Mutating a nanobody against YjbJ

The target is the UPF0337 protein YjbJ from Escherichia coli O157:H7.

Target sequence: MNKDEAGGNWKQFKGKVKEQWGKLTDDDMTIIEGKRDQLVGKIQERYGYQKDQAEKEVVDWETRNEYRW

Starting nanobody, numbered sequentially along the chain: QVQLVESGGGLVQPGGSLRLSCAASGFTSKSSYPAYMGWFRQAPGQGLEAVAAISYLGYLTYYADSVKGRFTISRDNSKNTLYLQMNSLRAEDTAVYYCAAANRVAYLDADDFDYWGQGTLVTVSS

All structures and binding effects here are computed, and only experiments could confirm them.

The first mutant changes Ser31 to Tyr in the binder's CDR1. The starting design has no reliably modelled position on the target, so the serine's contacts are unknown. The mutant scores about level with the start, which remains the running best. Tyr31 only grazes target Lys16, probably too lightly to matter.

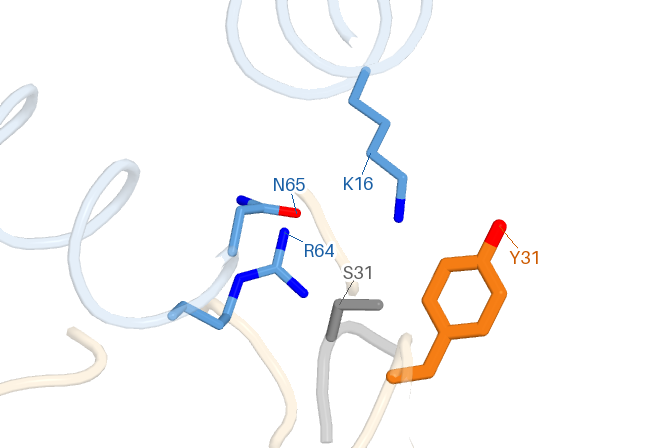
Ser31 to Tyr, with the old side chain in gray, the new one in orange, and target Lys16, Arg64 and Asn65 in blue. Each close-up shows one of several predicted models, with close polar atoms joined by dashes; some don't hold up in repeat predictions, and the text doesn't count them.

The next mutant pairs Ser55 to Asp in CDR2 with Arg104 to Ala in CDR3, again with the original contacts unknown. It scores below the running best and is dropped. Both mutations make the binder more negative, but without a dependable model of the complex, neither can be singled out.

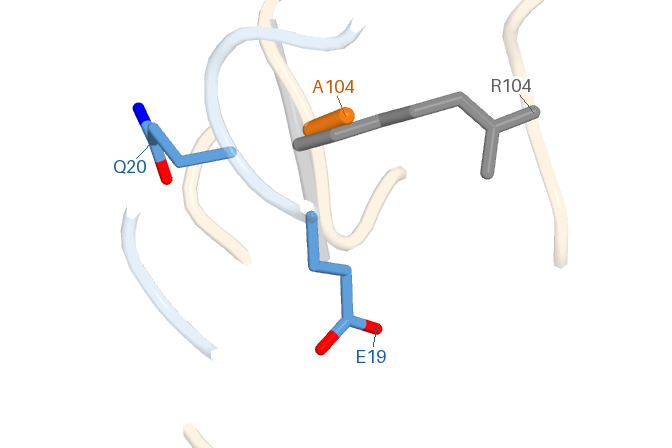
Arg104 to Ala, with target Glu19 and Gln20.

Still on the starting design, Tyr33 to Ser in CDR1 comes with Phe113 to Tyr in CDR3. This mutant is predicted to bind more tightly and becomes the running best. The backbone of Ser33 hydrogen-bonds to target Arg64, while Tyr113 makes no lasting contact with the target. A smaller residue may help CDR1 settle, although this pair alone cannot show which mutation matters.

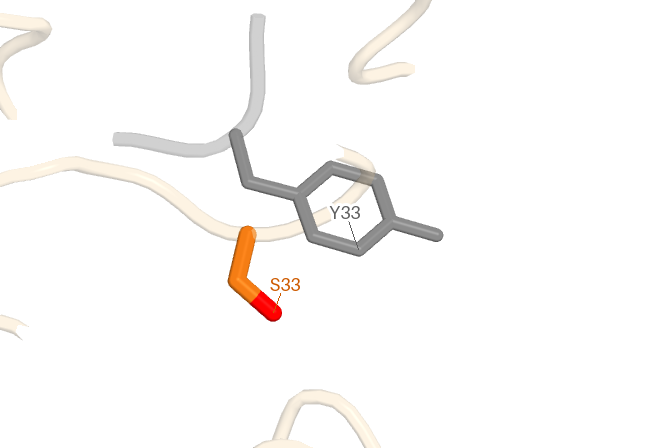
Tyr33 to Ser, with no target residue near enough to be drawn.

Binder Ala35 rests against target Arg64, and binder Asn103 hydrogen-bonds to the same arginine. Combining Ala35 to Lys with Asn103 to Arg gives a mutant far inferior by the score, and it is discarded. The binder can no longer be placed with confidence. Two long, positive side chains near an arginine could cause both crowding and repulsion.

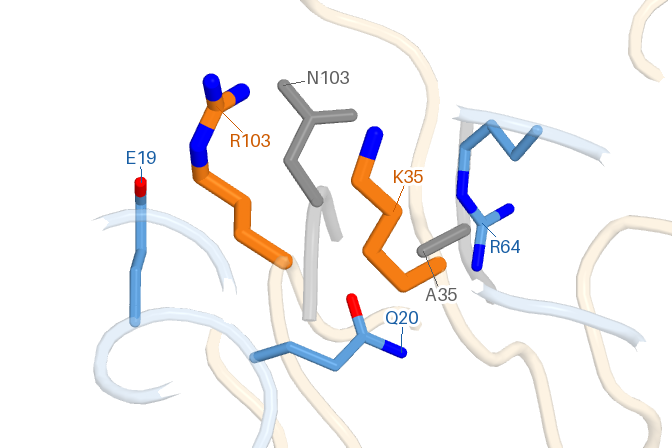
Ala35 to Lys and Asn103 to Arg, with target Glu19, Gln20 and Arg64.

Next come Pro34 to Gln and Val105 to Asn. The proline brushes target Arg64, while the valine lies against target Gln20 and Trp21 and forms a backbone-to-backbone hydrogen bond with Gln20. The pair is predicted to be harmful and is not kept. No reliable binding arrangement remains, perhaps because CDR1 loses the stiffness of proline, CDR3 loses a nonpolar contact, or both.

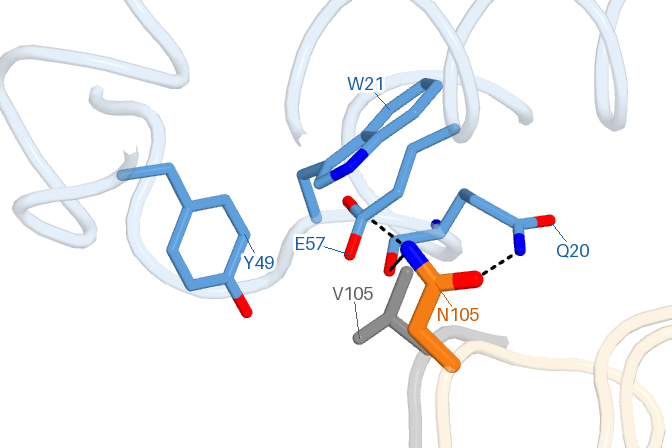
Val105 to Asn, with target Gln20, Trp21, Tyr49 and Glu57.

In CDR2, Leu60 to Ile alters a side chain that sits against target Lys56 and Glu57. The mutant scores above the running best and replaces it. Ile60 touches the same two residues, so the gain may lie in shape: isoleucine branches closer to the backbone and may fit the hydrocarbon stems of these charged side chains better.

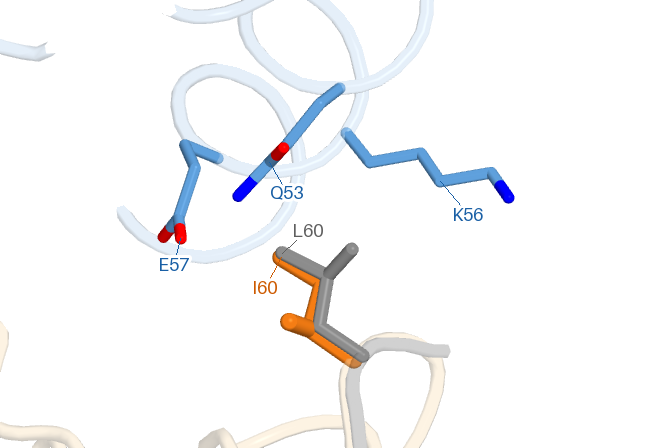
Leu60 to Ile, with target Gln53, Lys56 and Glu57.

Lys30 to Thr is then combined with Asn103 to Arg. In the running best, the lysine just reaches target Glu66, and the asparagine lightly touches target Glu19, Gln20 and Arg64. The mutant is probably inferior by the score and is set aside. Thr30 has no consistent contact, Arg103 leans on Glu19, and binder Ser32 gains packing and hydrogen bonds with Arg64. These contacts do not explain the apparent decline.

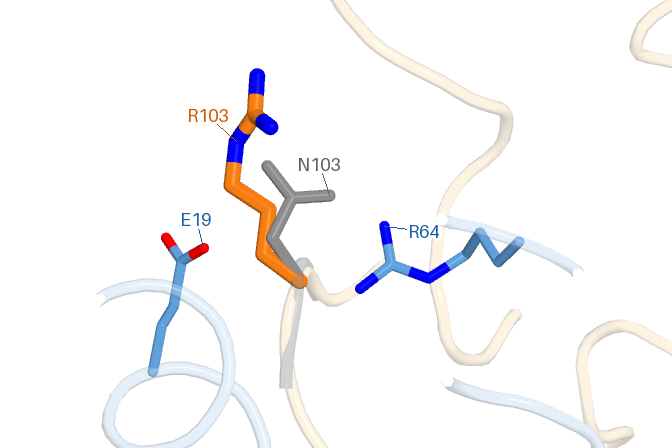
Asn103 to Arg, with target Glu19 and Arg64.

Tyr59 to Ser removes a CDR2 ring that only skims target Lys56. The mutant is predicted to bind much more tightly and is the new running best. Ser59 makes slight contact with target Lys56 and Asp60, and binder Val105 now also meets target Tyr47. Since the serine itself touches so little, a plausible reading is that shedding bulk lets the whole binder seat better.

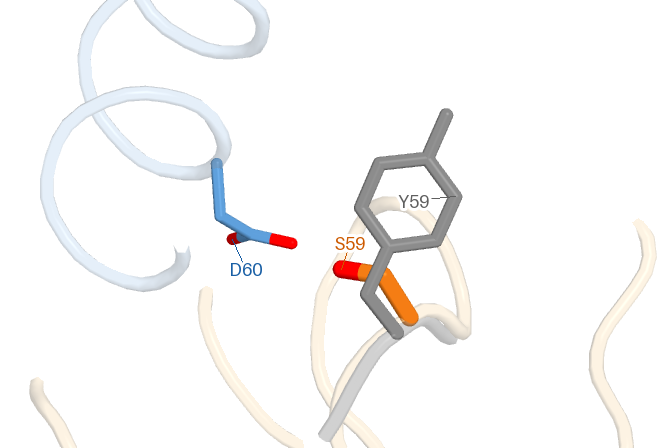
Tyr59 to Ser, with target Asp60.

Val105 to Pro changes the residue that lies against target Gln20, Trp21 and Tyr47 and pairs its backbone with that of Gln20. The result scores below the running best, so valine stays. Proline retains the packing partners but loses the backbone hydrogen bond, and binder Tyr107 loses its bond to target Tyr49. New contacts from binder Tyr36 to target Gln20 and Glu57 do not compensate. Proline has no backbone NH to donate, which is a likely source of the cost.

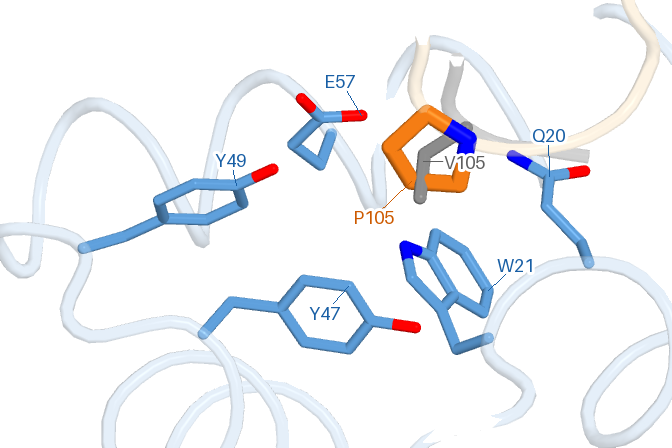
Val105 to Pro, with target Gln20, Trp21, Tyr47, Tyr49 and Glu57.

Binder Leu57 touches target Val59, Asp60 and Thr63, and its backbone hydrogen-bonds to Asp60. Leu57 to Gln is predicted to be harmless but no real help, leaving the running best unchanged. Glutamine keeps the backbone bond and the packing against Asp60 and Thr63, while trading the Val59 contact for a hydrogen bond to Thr63. The gain and loss seem to cancel.

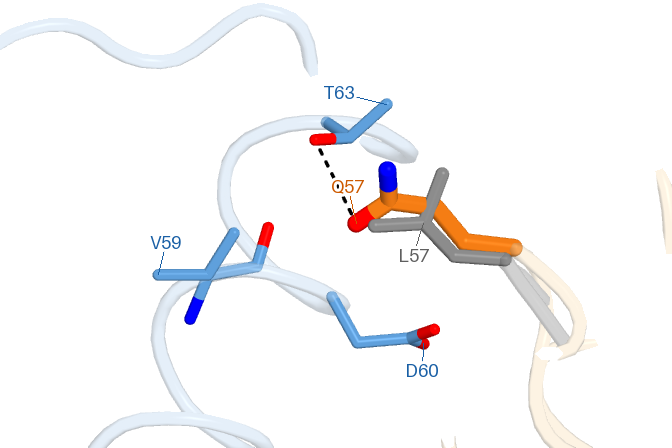
Leu57 to Gln, with target Val59, Asp60 and Thr63.

Ile60 to Gln puts the same amide at the position resting on target Lys56 and Glu57. This mutant scores far below the running best and is dropped. Gln60 gives up that packing and hydrogen-bonds to target Gln53. Elsewhere, binder Ser59 and Asn103 gain contacts, but Ser33 loses its bond to target Arg64, and Val105 leaves target Trp21 and Tyr47. A nonpolar side chain at position 60 apparently helps hold the other loops in place on the target.

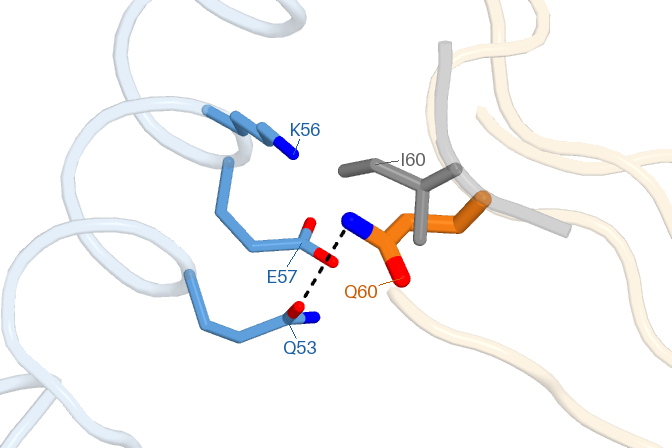
Ile60 to Gln, with target Gln53, Lys56 and Glu57.

Ala35 to Gln lengthens the small side chain against target Arg64. Predicted binding is much weaker, and alanine is retained. Gln35 presses on target Gln20, Trp61 and Arg64 and hydrogen-bonds to Asp60 and Asn65. However, binder Tyr56 loses target Thr63, binder Val105 loses target Tyr47, and binder Lys30 comes near the like charge of target Lys16. The larger residue probably makes its own contacts at the expense of the overall fit.

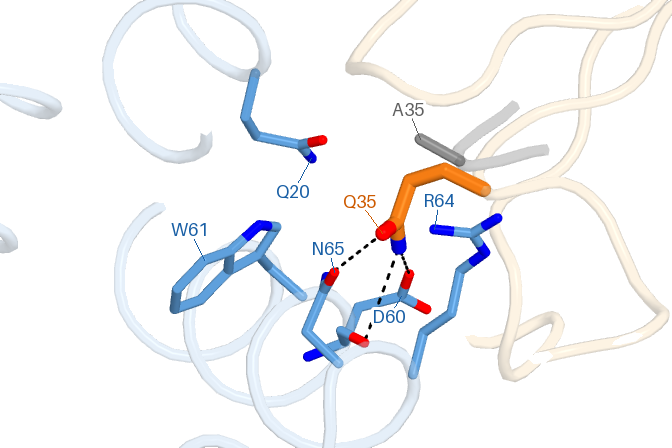
Ala35 to Gln, with target Gln20, Asp60, Trp61, Arg64 and Asn65.

In CDR3, Tyr107 lies against target Tyr49 and hydrogen-bonds to both it and target Glu57. Tyr107 to Met is predicted to be harmful and is not carried forward. Methionine still touches Tyr49 but makes neither bond, and binder Val105 slips off target Tyr47. Although binder Lys30 and Tyr36 gain some packing, the result suggests that this site needs tyrosine's polar tip as well as its bulk.

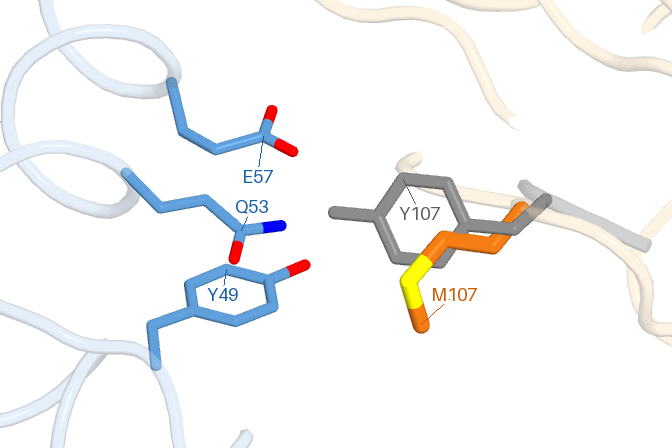
Tyr107 to Met, with target Tyr49, Gln53 and Glu57.

Ser33 to Tyr restores the starting residue where the binder's backbone bonds to target Arg64. The mutant is inferior by the score, so serine stays. Tyr33 keeps that bond and binder Ser31 adds another to Arg64, so the contacts offer no clear reason. Because Tyr113 is unchanged, the comparison does show that Ser33 is favored in its own right.

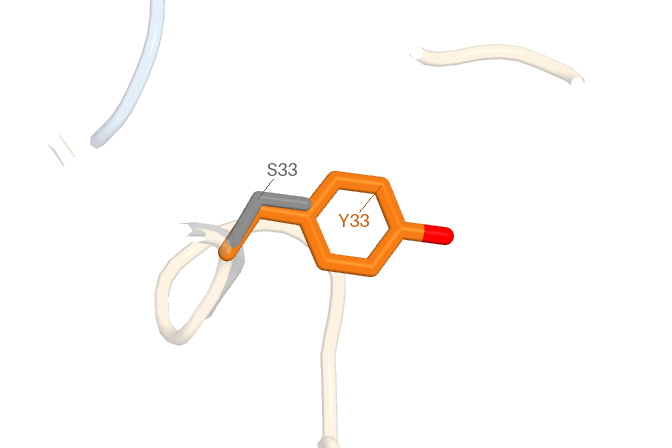
Ser33 to Tyr, with no target residue near enough to be drawn.

Ala35 to Lys and Asn103 to Arg return, now alongside Ser59 and Ile60. Here the alanine rests on target Arg64, and the asparagine only brushes target Glu19, Gln20 and Arg64. The mutant scores far below the running best and is discarded, with no trustworthy placement on the target. Since glutamine alone at position 35 is also very costly, crowding by the lysine is a reasonable suspect, though Arg103 may contribute.

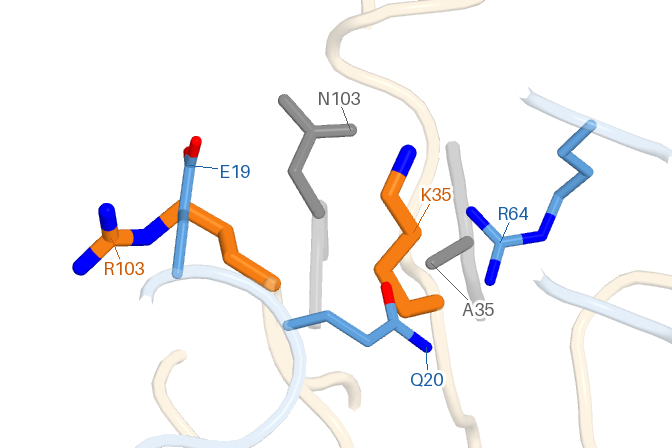
Ala35 to Lys and Asn103 to Arg, beside target Glu19, Gln20 and Arg64.

Pro34 to Glu is paired with Leu57 to His. The proline grazes target Arg64, while the leucine covers target Val59, Asp60 and Thr63 and bonds to Asp60 through its backbone. This mutant is predicted to bind far more weakly and is not kept. Its position on the target is uncertain, so no new contacts can be read. A looser CDR1 or a poorly fitting histidine ring could each be responsible.

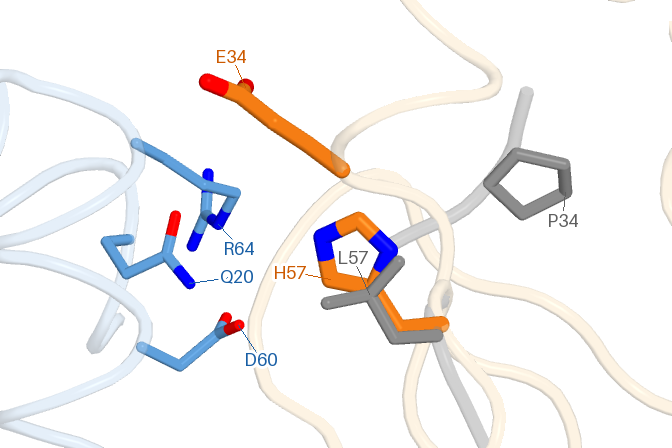
Leu57 to His and Pro34 to Glu, with the old binder laid onto the new pose and target Gln20, Asp60 and Arg64 drawn.

The best design overall carries Tyr33 to Ser, Tyr59 to Ser, Leu60 to Ile and Phe113 to Tyr. It scores far above the start and has a confidently predicted interface.

Final sequence: QVQLVESGGGLVQPGGSLRLSCAASGFTSKSSSPAYMGWFRQAPGQGLEAVAAISYLGSITYYADSVKGRFTISRDNSKNTLYLQMNSLRAEDTAVYYCAAANRVAYLDADDYDYWGQGTLVTVSS

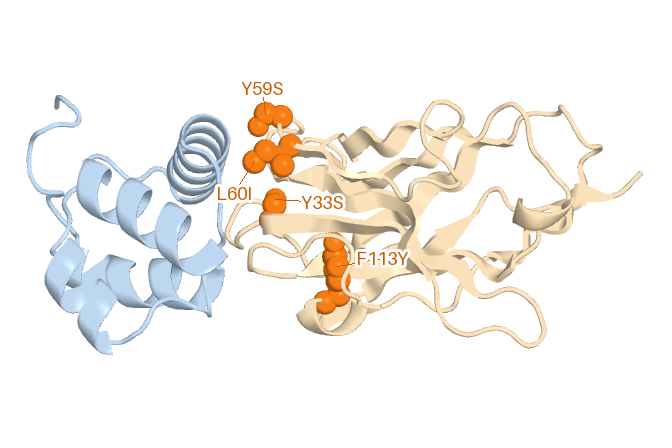
The whole final complex, with the target in pale blue, the binder in pale orange and the side chains that differ from the start as orange spheres.

On this largely helical site, the predictions favor a binder that combines hydrogen bonds to acidic residues with close nonpolar packing. Target Asp60 is held by binder Ser55 and the backbones of Tyr56 and Leu57, target Glu57 by binder Tyr36 and Tyr107, and target Gln53 by binder Tyr62. Position 107 prefers tyrosine, which both packs and bonds with target Tyr49. Branched nonpolar residues suit binder positions 60 and 105: isoleucine against target Lys56 and Glu57, and valine, with its backbone free to bond, against target Gln20, Trp21 and Tyr47. Position 57 accepts leucine or glutamine.

The predictions also favor small binder residues, namely Ser33 and Ala35 beside target Arg64, and Ser59 near target Asp60. They argue against tyrosine at 33 or 59, a long side chain at 35, glutamine at 60 and proline at 105. Replacing Pro34 or introducing Arg103 also looks unfavorable, though these are tested only in pairs. Above all, the predictions favor preserving the fit of all three loops over adding contacts at any one position.